Editing a nanobody against endoribonuclease YbeY

The starting design was a 120-residue nanobody modelled against endoribonuclease YbeY from Bacillota. All structures and binding effects described here were predicted by computation, and none was measured.

Target sequence: MATNNKVEISIEQKEVKIEPGIKLLMRRTCHAVLLGEEFKDKCEIGIRIVNDEIIQELNRVHRNIDEPTDVLSFPIGENGVYEKNPSTGAVILGDIVINAQRVVEQAEKYRHSVQREFAYLTAHSMLHLLGYDHVNGGLEEVRMREKEEAVLTQLGLAKGTNYYMED

Starting nanobody: QVQLQESGGGLVQPGGSLRLSCAASGSNFIVAFFGWYRQDPGKGRELVALITLTGFTAYAGSVKGRFTISRDNAKNTVYLEMSSLKPEDTAVYYCNARVVLSGQKPQDFWGQGTQVTVSS

Modelled complex:
């Protein structure tokens, strides 16, 4: 039975133990973003969970910055025009690369759960794959931030509720 | 400025093999994905195979199992290994690249095409 969306997640690092349920949370995050954007087509998304070394090399080539970063996204579509997998008919949205070491560091720094930080970076990257771009000004950045927090709220990971408890 | 240079087309007998190459040249860019498309005379272009920066691949059903796409990110080069070629694979093959320049929107680039002919 073919489902609506395929989110292929690979763990390609050993520096951070990925707790049970993180992959499911990231898939649910992708679904929540797609629903909030009213994206009706079947989608395929690739996610790689990597370390400082792997993402630093991609960041050097992608941004000409030879430093680790927390996430990189590589959209395939532009202006609502997407390539489709000819065998499945699904829209190929693109790739997300998440640095697990930076997730842990940022969760500690910002006093968030690791779960919230993975979900945040996933939601942020999904919006980029869908064509949102905060480089063009403050209004679009505010819209992205609002959409990201709405998704986190849906997932029970809202910041500032004071009732959220990490398991 | 990104330019694509294709090579490797030609005439081959049914059941034969060819390897297509496409190199992207320029400075300060990433190829988010490469695609191989083909076009029969009088028809539109169809996607044959696609490969993303991180190695995700997709194939047309008619070539799955016979064609293999790969890329060398250090050389910004994509390859299409074609085996068990059939007369139906005869077409002009085009390389496509979705390129991301630092701080700019992604742009599509196309090669000029290379002819693949499968006949006795």
């Amino acid at each position: 039975m073919a489902t609506n969306n395929k989110v292929e997640i690979s763990i390609e690092q050993k520096e951070v133990k990925i707790e049970p349920g993180i992959k499911l949370l990231m898939r649910r995050t992708c679904h929540a973003v797609l629903l909030g954007e009213e994206f009706k087509d079947k989608c395929e998304i690739g996610i790689r969970i990597v370390n400082d070394e792997i993402i630093q090399e991609l960041n050097r080539v992608h941004r000409n910055i030879d430093e680790p970063t927390d996430v990189l996204s590589f959209p395939i579509g532009e202006n609502g025009v997407y390539e489709k997998n000819p065998s499945t008919g699904a829209v190929i949205l693109g790739d997300i690369v998440i640095n697990a070491q930076r997730v842990v560091e940022q969760a500690e720094k910002y006093r968030h759960s690791v779960q919230r930080e993975f979900a945040y970076l996933t939601a942020h990257s999904m919006l980029h794959l869908l064509g949102y771009d905060h480089v063009n000004g403050g209004l679009e950045e505010v819209r992205m931030r609002e959409k990201e927090e709405a998704v986190l709220t849906q997932l029970g990971l809202a910041k500032g509720t004071n009732y959220y408890m990490e398991d | 400025q990104v330019q694509l240079q294709e090579s490797g087309g030609g005439l081959v007998q049914p059941g034969g093999s060819l390897r297509l190459s496409c190199a992207a040249s320029g400075s300060n860019f990433i190829v988010a994905f490469f695609g191989w498309y083909r076009q029969d005379p009088g028809k539109g272009r169809e996607l044959v195979a696609l490969i993303t920066l991180t190695g995700f691949t997709a194939y047309a059903g008619s070539v799955k199992g016979r064609f293999t796409i790969s890329r060398d990110n250090a050389k910004n080069t994509v390859y299409l290994e074609m085996s068990s070629l059939k007369p139906e694979d005869t077409a002009v093959y085009y390389c496509n690249a979705r390129v991301v320049l630092s701080g700019q929107k992604p742009q599509d680039f196309w090669g000029q095409g290379t002819q693949v002919t499968v006949s006795s």

Numbering runs sequentially along each chain and follows no antibody scheme. In the nanobody's first binding loop, CDR1, Ile30 rested on target Val61 and His62, and Phe33 on target Ile76 and Glu83. In CDR2, Thr52 and Thr54 hydrogen-bonded to target Asp95, while Leu53 met target Phe74. In CDR3, Arg98 bonded to the backbone of target Ile76. Each step edited the best nanobody so far, called the template.

1. Threonine 54 to arginine, phenylalanine 56 to tyrosine and arginine 98 to tyrosine came together. On the target, Thr54 had touched Arg48 and Asp95, Phe56 had grazed Ile92 and Asp95, and Arg98 had bonded to Ile76. When these edits were applied, predicted binding went down, and the template stayed. No reliable pose emerged, so contacts could not explain the loss.

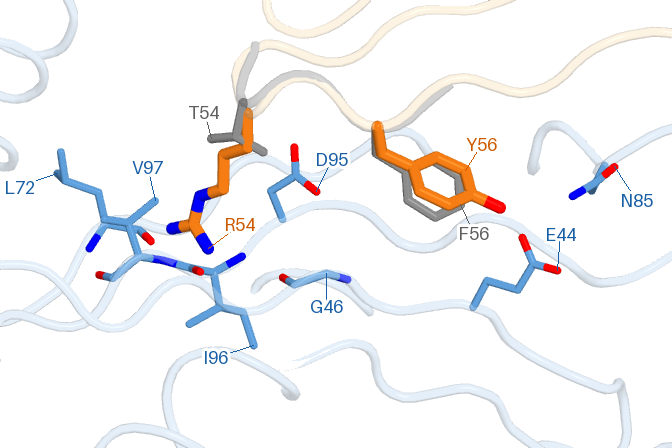
Threonine 54 to arginine and phenylalanine 56 to tyrosine, laid onto the earlier pose near target Glu44 and Asp95, with old side chains gray, new ones orange and target residues blue. These views use one predicted model apiece and draw its polar contacts as dashes; the discussion ignores those that don't recur across predictions.

2. Leucine 53 to valine and alanine 58 to valine altered CDR2 residues that lay against target Phe74 and Asn85, respectively. For this pair, predicted binding was far higher, and the variant became the template. Both contacts survived, while Val53 added target His62 and Val58 added target Ile92. New packing also appeared on target Ile76 and Pro86. A closer hydrophobic fit probably helped, though neither edit was tested alone.

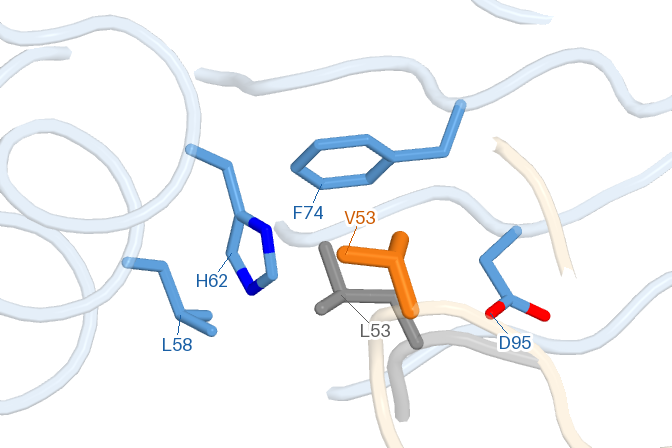
Leucine 53 to valine, beside target Leu58, His62, Phe74 and Asp95.

3. Valine 31 to isoleucine accompanied glutamine 104 to glutamate. Val31 had lacked a steady partner, and Gln104 had only brushed target Glu78. The pair was predicted to be beneficial for binding and was carried forward. The pose shifted: Ile31 lay on target Val61, His62 and Phe74, binder Ile30 packed along target Glu57, Leu58 and Val61, and Glu104 made no lasting contact. Fuller coverage of this helical patch may explain the gain.

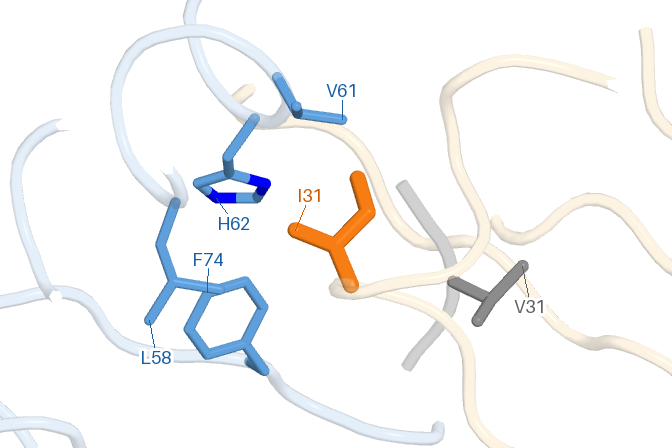
Valine 31 to isoleucine near target Val61, His62 and Phe74, with the old binder laid onto the new pose.

4. Asparagine 28 to serine was paired with threonine 54 to arginine. Asn28 had skimmed target Val61, while Thr54 had packed against target Arg48 and hydrogen-bonded to Asp95. Put simply, the edited binder was expected to stick far less tightly, and it was dropped. It could not be placed with confidence. A long, positive side chain may fit poorly beside target Arg48, although that edit was not isolated.

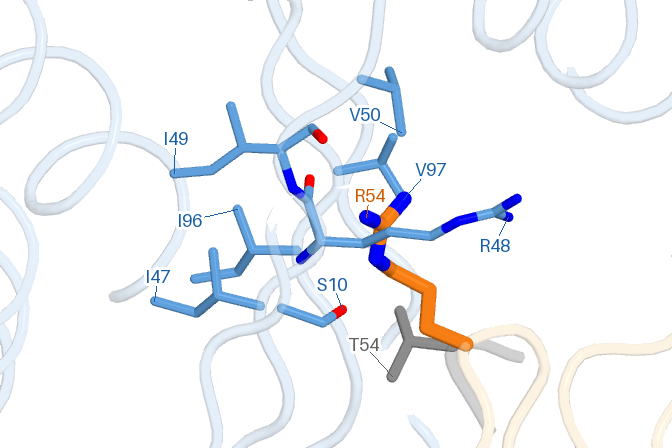
Threonine 54 to arginine, laid onto the earlier pose near target Ile47, Arg48 and Ile96.

5. This step combined isoleucine 31 to aspartate, leucine 50 to phenylalanine and phenylalanine 56 to leucine. On the target, Ile31 had covered Val61, His62 and Phe74, Leu50 had met Ile76, and Phe56 had met Glu8. With these edits, computed binding fell sharply, and the template stood. In a shifted pose, Asp31 scarcely reached target His62, Phe50 touched target Ile76 and Ile92, and Leu56 moved to target Gly46 and Arg48. Placing a charge against a largely nonpolar patch plausibly contributed to the loss.

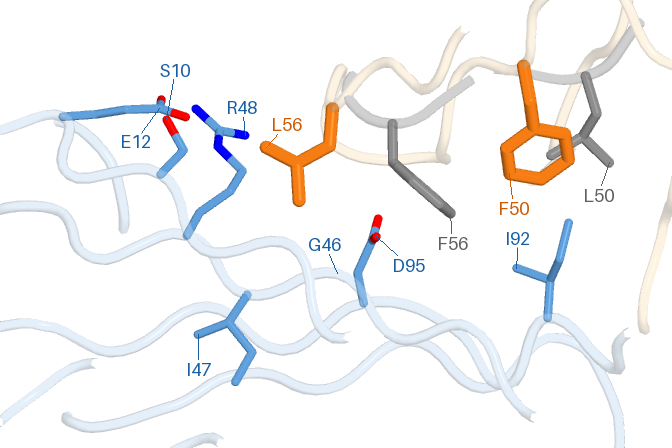
Phenylalanine 56 to leucine and leucine 50 to phenylalanine, with target Gly46, Arg48 and Ile92.

6. Threonine 52 to arginine replaced a CDR2 residue that had touched and hydrogen-bonded to target Asp95. For this edit, modelled binding was higher, giving a new template. Arg52 formed salt bridges with target Glu44 and Asp95 and bonded to the backbone of target Gly94. Arginine's reach and positive charge probably let it join two acidic groups that threonine could not span.

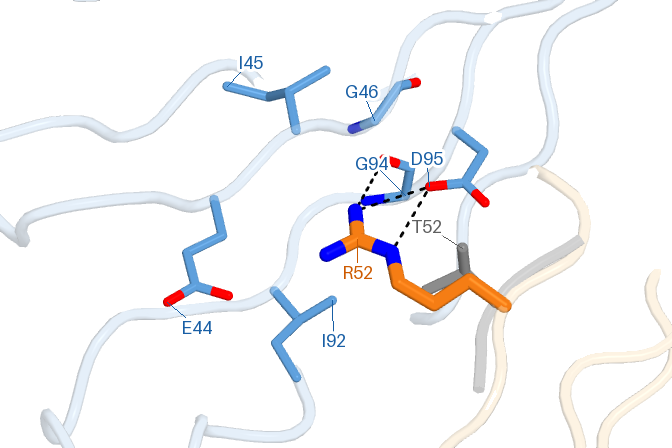
Threonine 52 to arginine, among target Glu44, Gly94 and Asp95.

7. Isoleucine 30 to alanine, arginine 52 to alanine and serine 102 to asparagine followed. On the target, Ile30 had covered Glu57, Leu58 and Val61, Arg52 had bridged Glu44 and Asp95, and Ser102 had contacted His62 and Arg63. Relative to the template, the set was predicted to be highly detrimental and was discarded. Ala30 only grazed target Leu58, Ala52 only grazed target Asp95, and Asn102 touched target His62 without the former backbone bond. Lost packing and lost charge pairing could both have mattered.

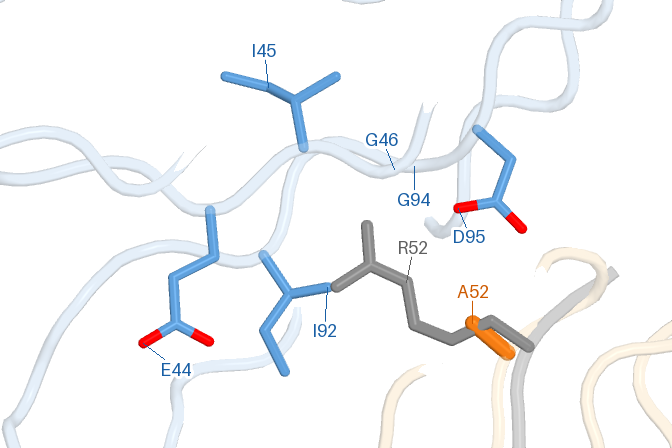
Arginine 52 to alanine, with target Glu44, Gly94 and Asp95.

8. Isoleucine 31 to valine came with arginine 98 to lysine and serine 102 to glycine. On the target, Ile31 had touched Val61, His62 and Phe74, Arg98 had held Ile76, and Ser102 had met His62 and Arg63. In short, this binder was predicted to stick more tightly, and it became the template. Val31 kept those partners and added target Leu58. Lys98 lay on target Ile76 and formed a salt bridge with Glu83, while Gly102 had no steady contact. The new charge pair may have helped, but the credit cannot be divided.

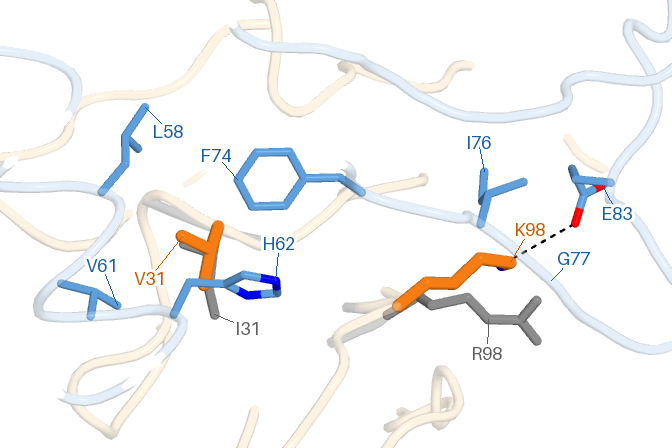
Isoleucine 31 to valine and arginine 98 to lysine, with target Leu58, Phe74, Ile76 and Glu83.

9. Isoleucine 30 to valine, arginine 52 to valine and proline 106 to asparagine spanned all three loops. Ile30 had rested on the target helix, Arg52 had paired with target Glu44 and Asp95, and Pro106 had lain along target Pro75, Ile76 and Gly77. Once these edits were applied, predicted binding dropped steeply, and none was kept. The pose was too uncertain to read, though valine could not have retained arginine's salt bridges.

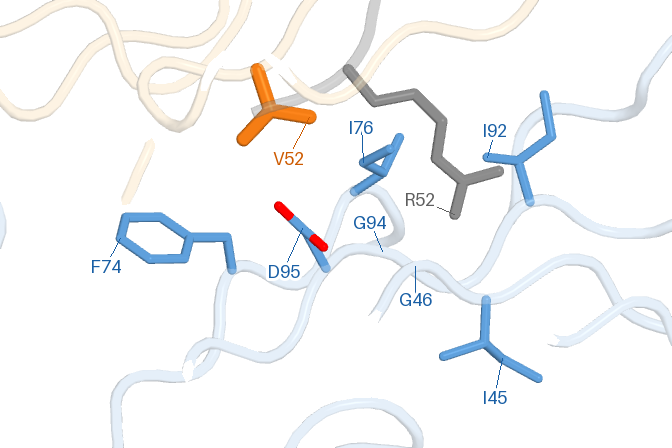
Arginine 52 to valine, near target Ile92, Gly94 and Asp95.

10. Lysine 98 to valine changed the CDR3 residue that touched target Ile76 and paired with target Glu83. For this edit, computed binding was far lower, so lysine remained. No dependable pose was found. A short, uncharged side chain presumably could offer neither lysine's salt bridge nor the hydrogen bond that arginine had made earlier.

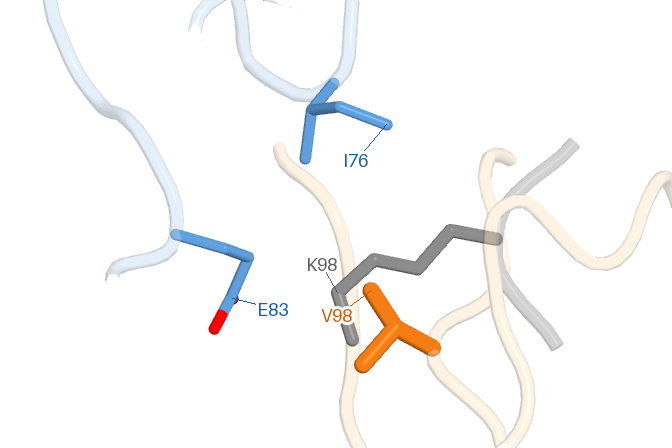
Lysine 98 to valine, beside target Ile76 and Glu83.

11. Isoleucine 30 to methionine altered the CDR1 contact with target Glu57, Leu58 and Val61. The edit was predicted to be roughly neutral for binding, and the template was unchanged. Met30 kept the first two contacts, while binder Val31 lost target Leu58. This helical surface apparently tolerated another sizeable hydrophobic side chain.

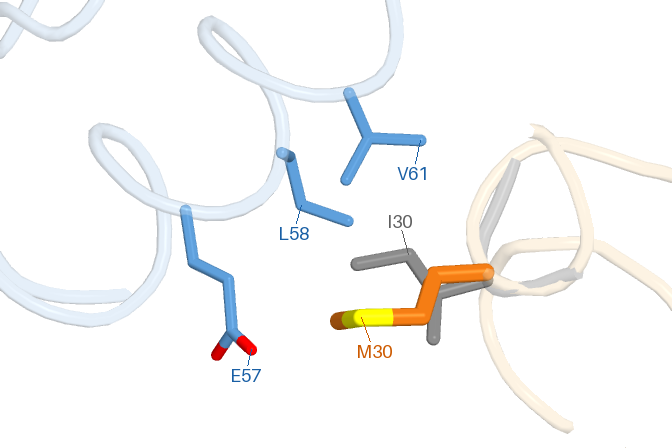
Isoleucine 30 to methionine, against target Glu57, Leu58 and Val61.

12. Valine 53 to histidine joined phenylalanine 56 to leucine. Val53 had touched target Phe74 and made a backbone hydrogen bond to Asp95, while Phe56 had covered target Glu8, Ile9, Ser10 and Gly46. Put simply, the modelled binder stuck much less tightly and was set aside. His53 kept target Phe74 and bonded to Arg48 instead of Asp95, while Leu56 reached only target Glu8. The new bond probably did not repay the lost contacts.

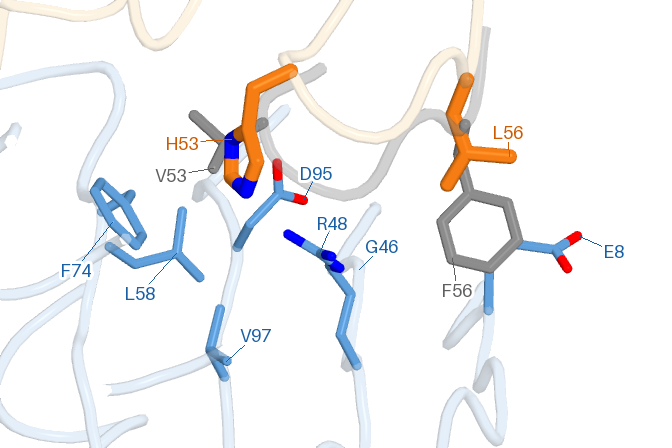
Valine 53 to histidine and phenylalanine 56 to leucine, with target Glu8, Arg48 and Phe74.

13. Phenylalanine 56 to tyrosine added a hydroxyl to the ring lying on target Glu8, Ile9, Ser10 and Gly46. With this edit alone, predicted binding went far down, and phenylalanine stayed. Tyr56 retained only target Glu8, and CDR1 lost its packing on target Glu57 and Leu58. The hydroxyl may have lacked room or a polar partner against these strands, disturbing the wider fit.

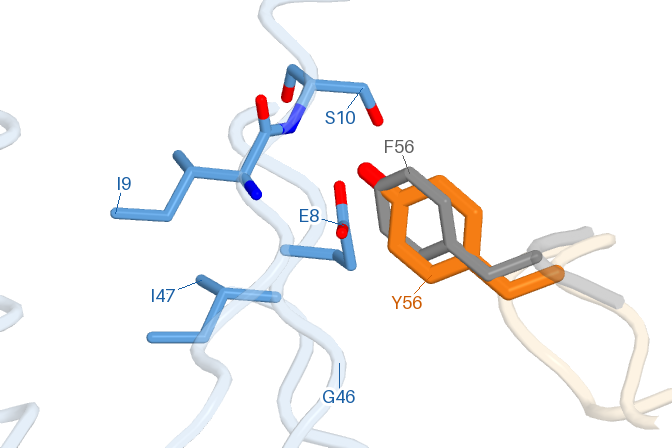
Phenylalanine 56 to tyrosine, near target Glu8, Ile9, Ser10 and Gly46.

14. Asparagine 28 to tryptophan came with threonine 54 to histidine. Asn28 had brushed target Val61, whereas Thr54 had nestled among target Gly46, Ile47, Arg48 and Asp95. For this pair, expected binding was much lower, and the template held. Trp28 remained peripheral. His54 kept a hydrogen bond to target Asp95 but lost the backbone bond and target Ile47, and binder Arg52 and Phe56 also lost packing. The larger ring may have crowded CDR2.

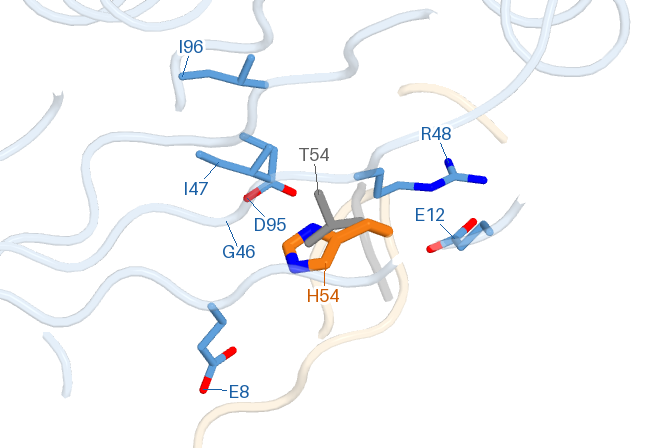
Threonine 54 to histidine, among target Gly46, Ile47, Arg48 and Asp95.

15. Phenylalanine 33 to isoleucine accompanied arginine 52 to tyrosine. Phe33 had packed against target Phe74, Ile76, Gly94 and Asp95, and Arg52 had bridged target Glu44 and Asp95. The pair was predicted to be strongly detrimental and was not kept. With no trustworthy pose, the cause remained open, though the edits removed both a broad packing surface and a positive charge.

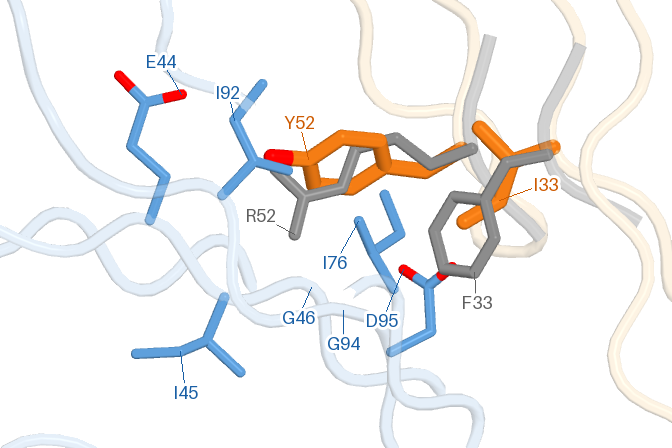
Arginine 52 to tyrosine and phenylalanine 33 to isoleucine, with target Glu44, Ile76 and Asp95.

16. Lysine 98 to histidine and proline 106 to leucine both fell in CDR3. Lys98 had engaged target Ile76 and Glu83, and Pro106 had lined target Pro75 through Gly77. In short, the variant was expected to hold on far less tightly, and the template stayed. His98 hardly reached target Glu83, and Leu106 merely skimmed target Glu78, suggesting that CDR3 had loosened from this target loop.

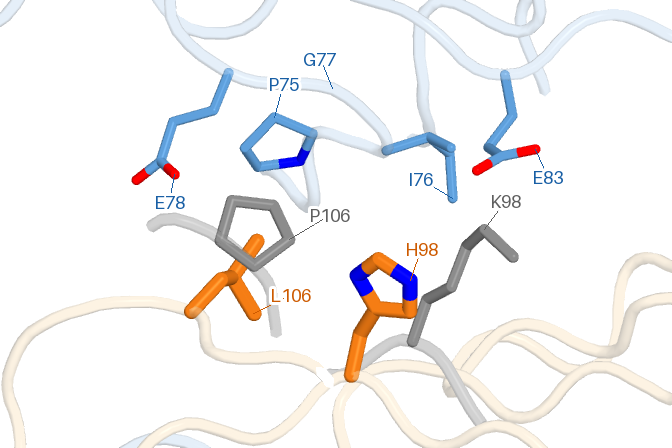
Proline 106 to leucine and lysine 98 to histidine, along target Pro75 through Glu78 and Glu83.

17. Arginine 52 to serine changed only the residue that engaged target Glu44, Gly94 and Asp95. When it was applied, predicted binding fell a long way, so arginine was retained. Ser52 hydrogen-bonded to target Asp95, but the salt bridges vanished and CDR1 lost some helix contacts. A neutral hydrogen bond seemed a poor substitute for charge pairing here.

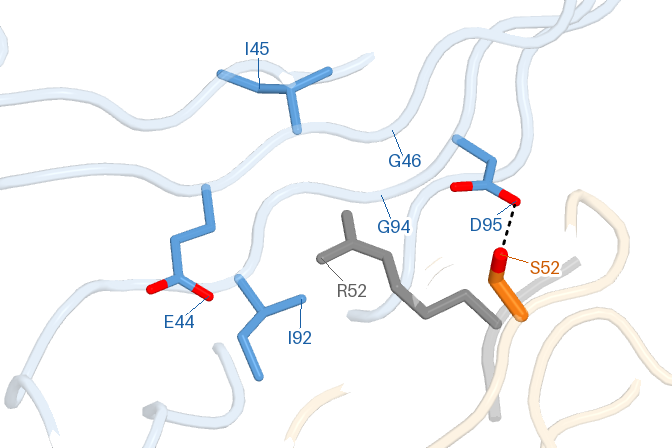
Arginine 52 to serine, beside target Glu44, Gly94 and Asp95.

The best design was the template from step 8, with a confidently modelled interface and far better predicted binding than the start. It carried threonine 52 to arginine, leucine 53 to valine, alanine 58 to valine, arginine 98 to lysine, serine 102 to glycine and glutamine 104 to glutamate. Position 31 had returned to valine.

Final nanobody: QVQLQESGGGLVQPGGSLRLSCAASGSNFIVAFFGWYRQDPGKGRELVALIRVTGFTVYAGSVKGRFTISRDNAKNTVYLEMSSLKPEDTAVYYCNAKVVLGGEKPQDFWGQGTQVTVSS

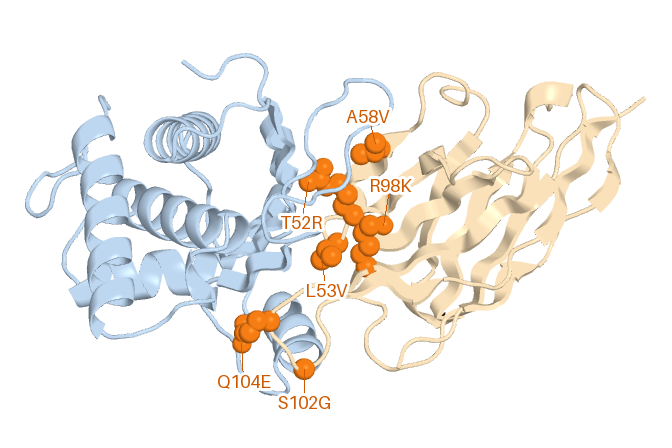
The whole final complex, with the target pale blue, the binder pale orange and side chains that differ from the start as orange spheres.

The predictions favored a binder that met this target's acidic groups with long, positive side chains: Arg52 for target Glu44 and Asp95, and Lys98 for target Glu83. Against the target's strands, they favored a small, hydrogen-bonding Thr54 and the plain aromatic ring of Phe56. Hydrophobic packing completed the interface, with isoleucine or methionine at binder position 30 on the helix, valines at 31, 53 and 58, Phe33 and Pro106. Of these, only position 30 was tested alone.

The clearest things to avoid were serine at binder position 52, valine at 98 and tyrosine at 56, each enough to lower predicted binding greatly. Combined edits also argued, less directly, against other uncharged residues at 52 or 98, bulk at 54, leucine at 56 and a negative charge at 31.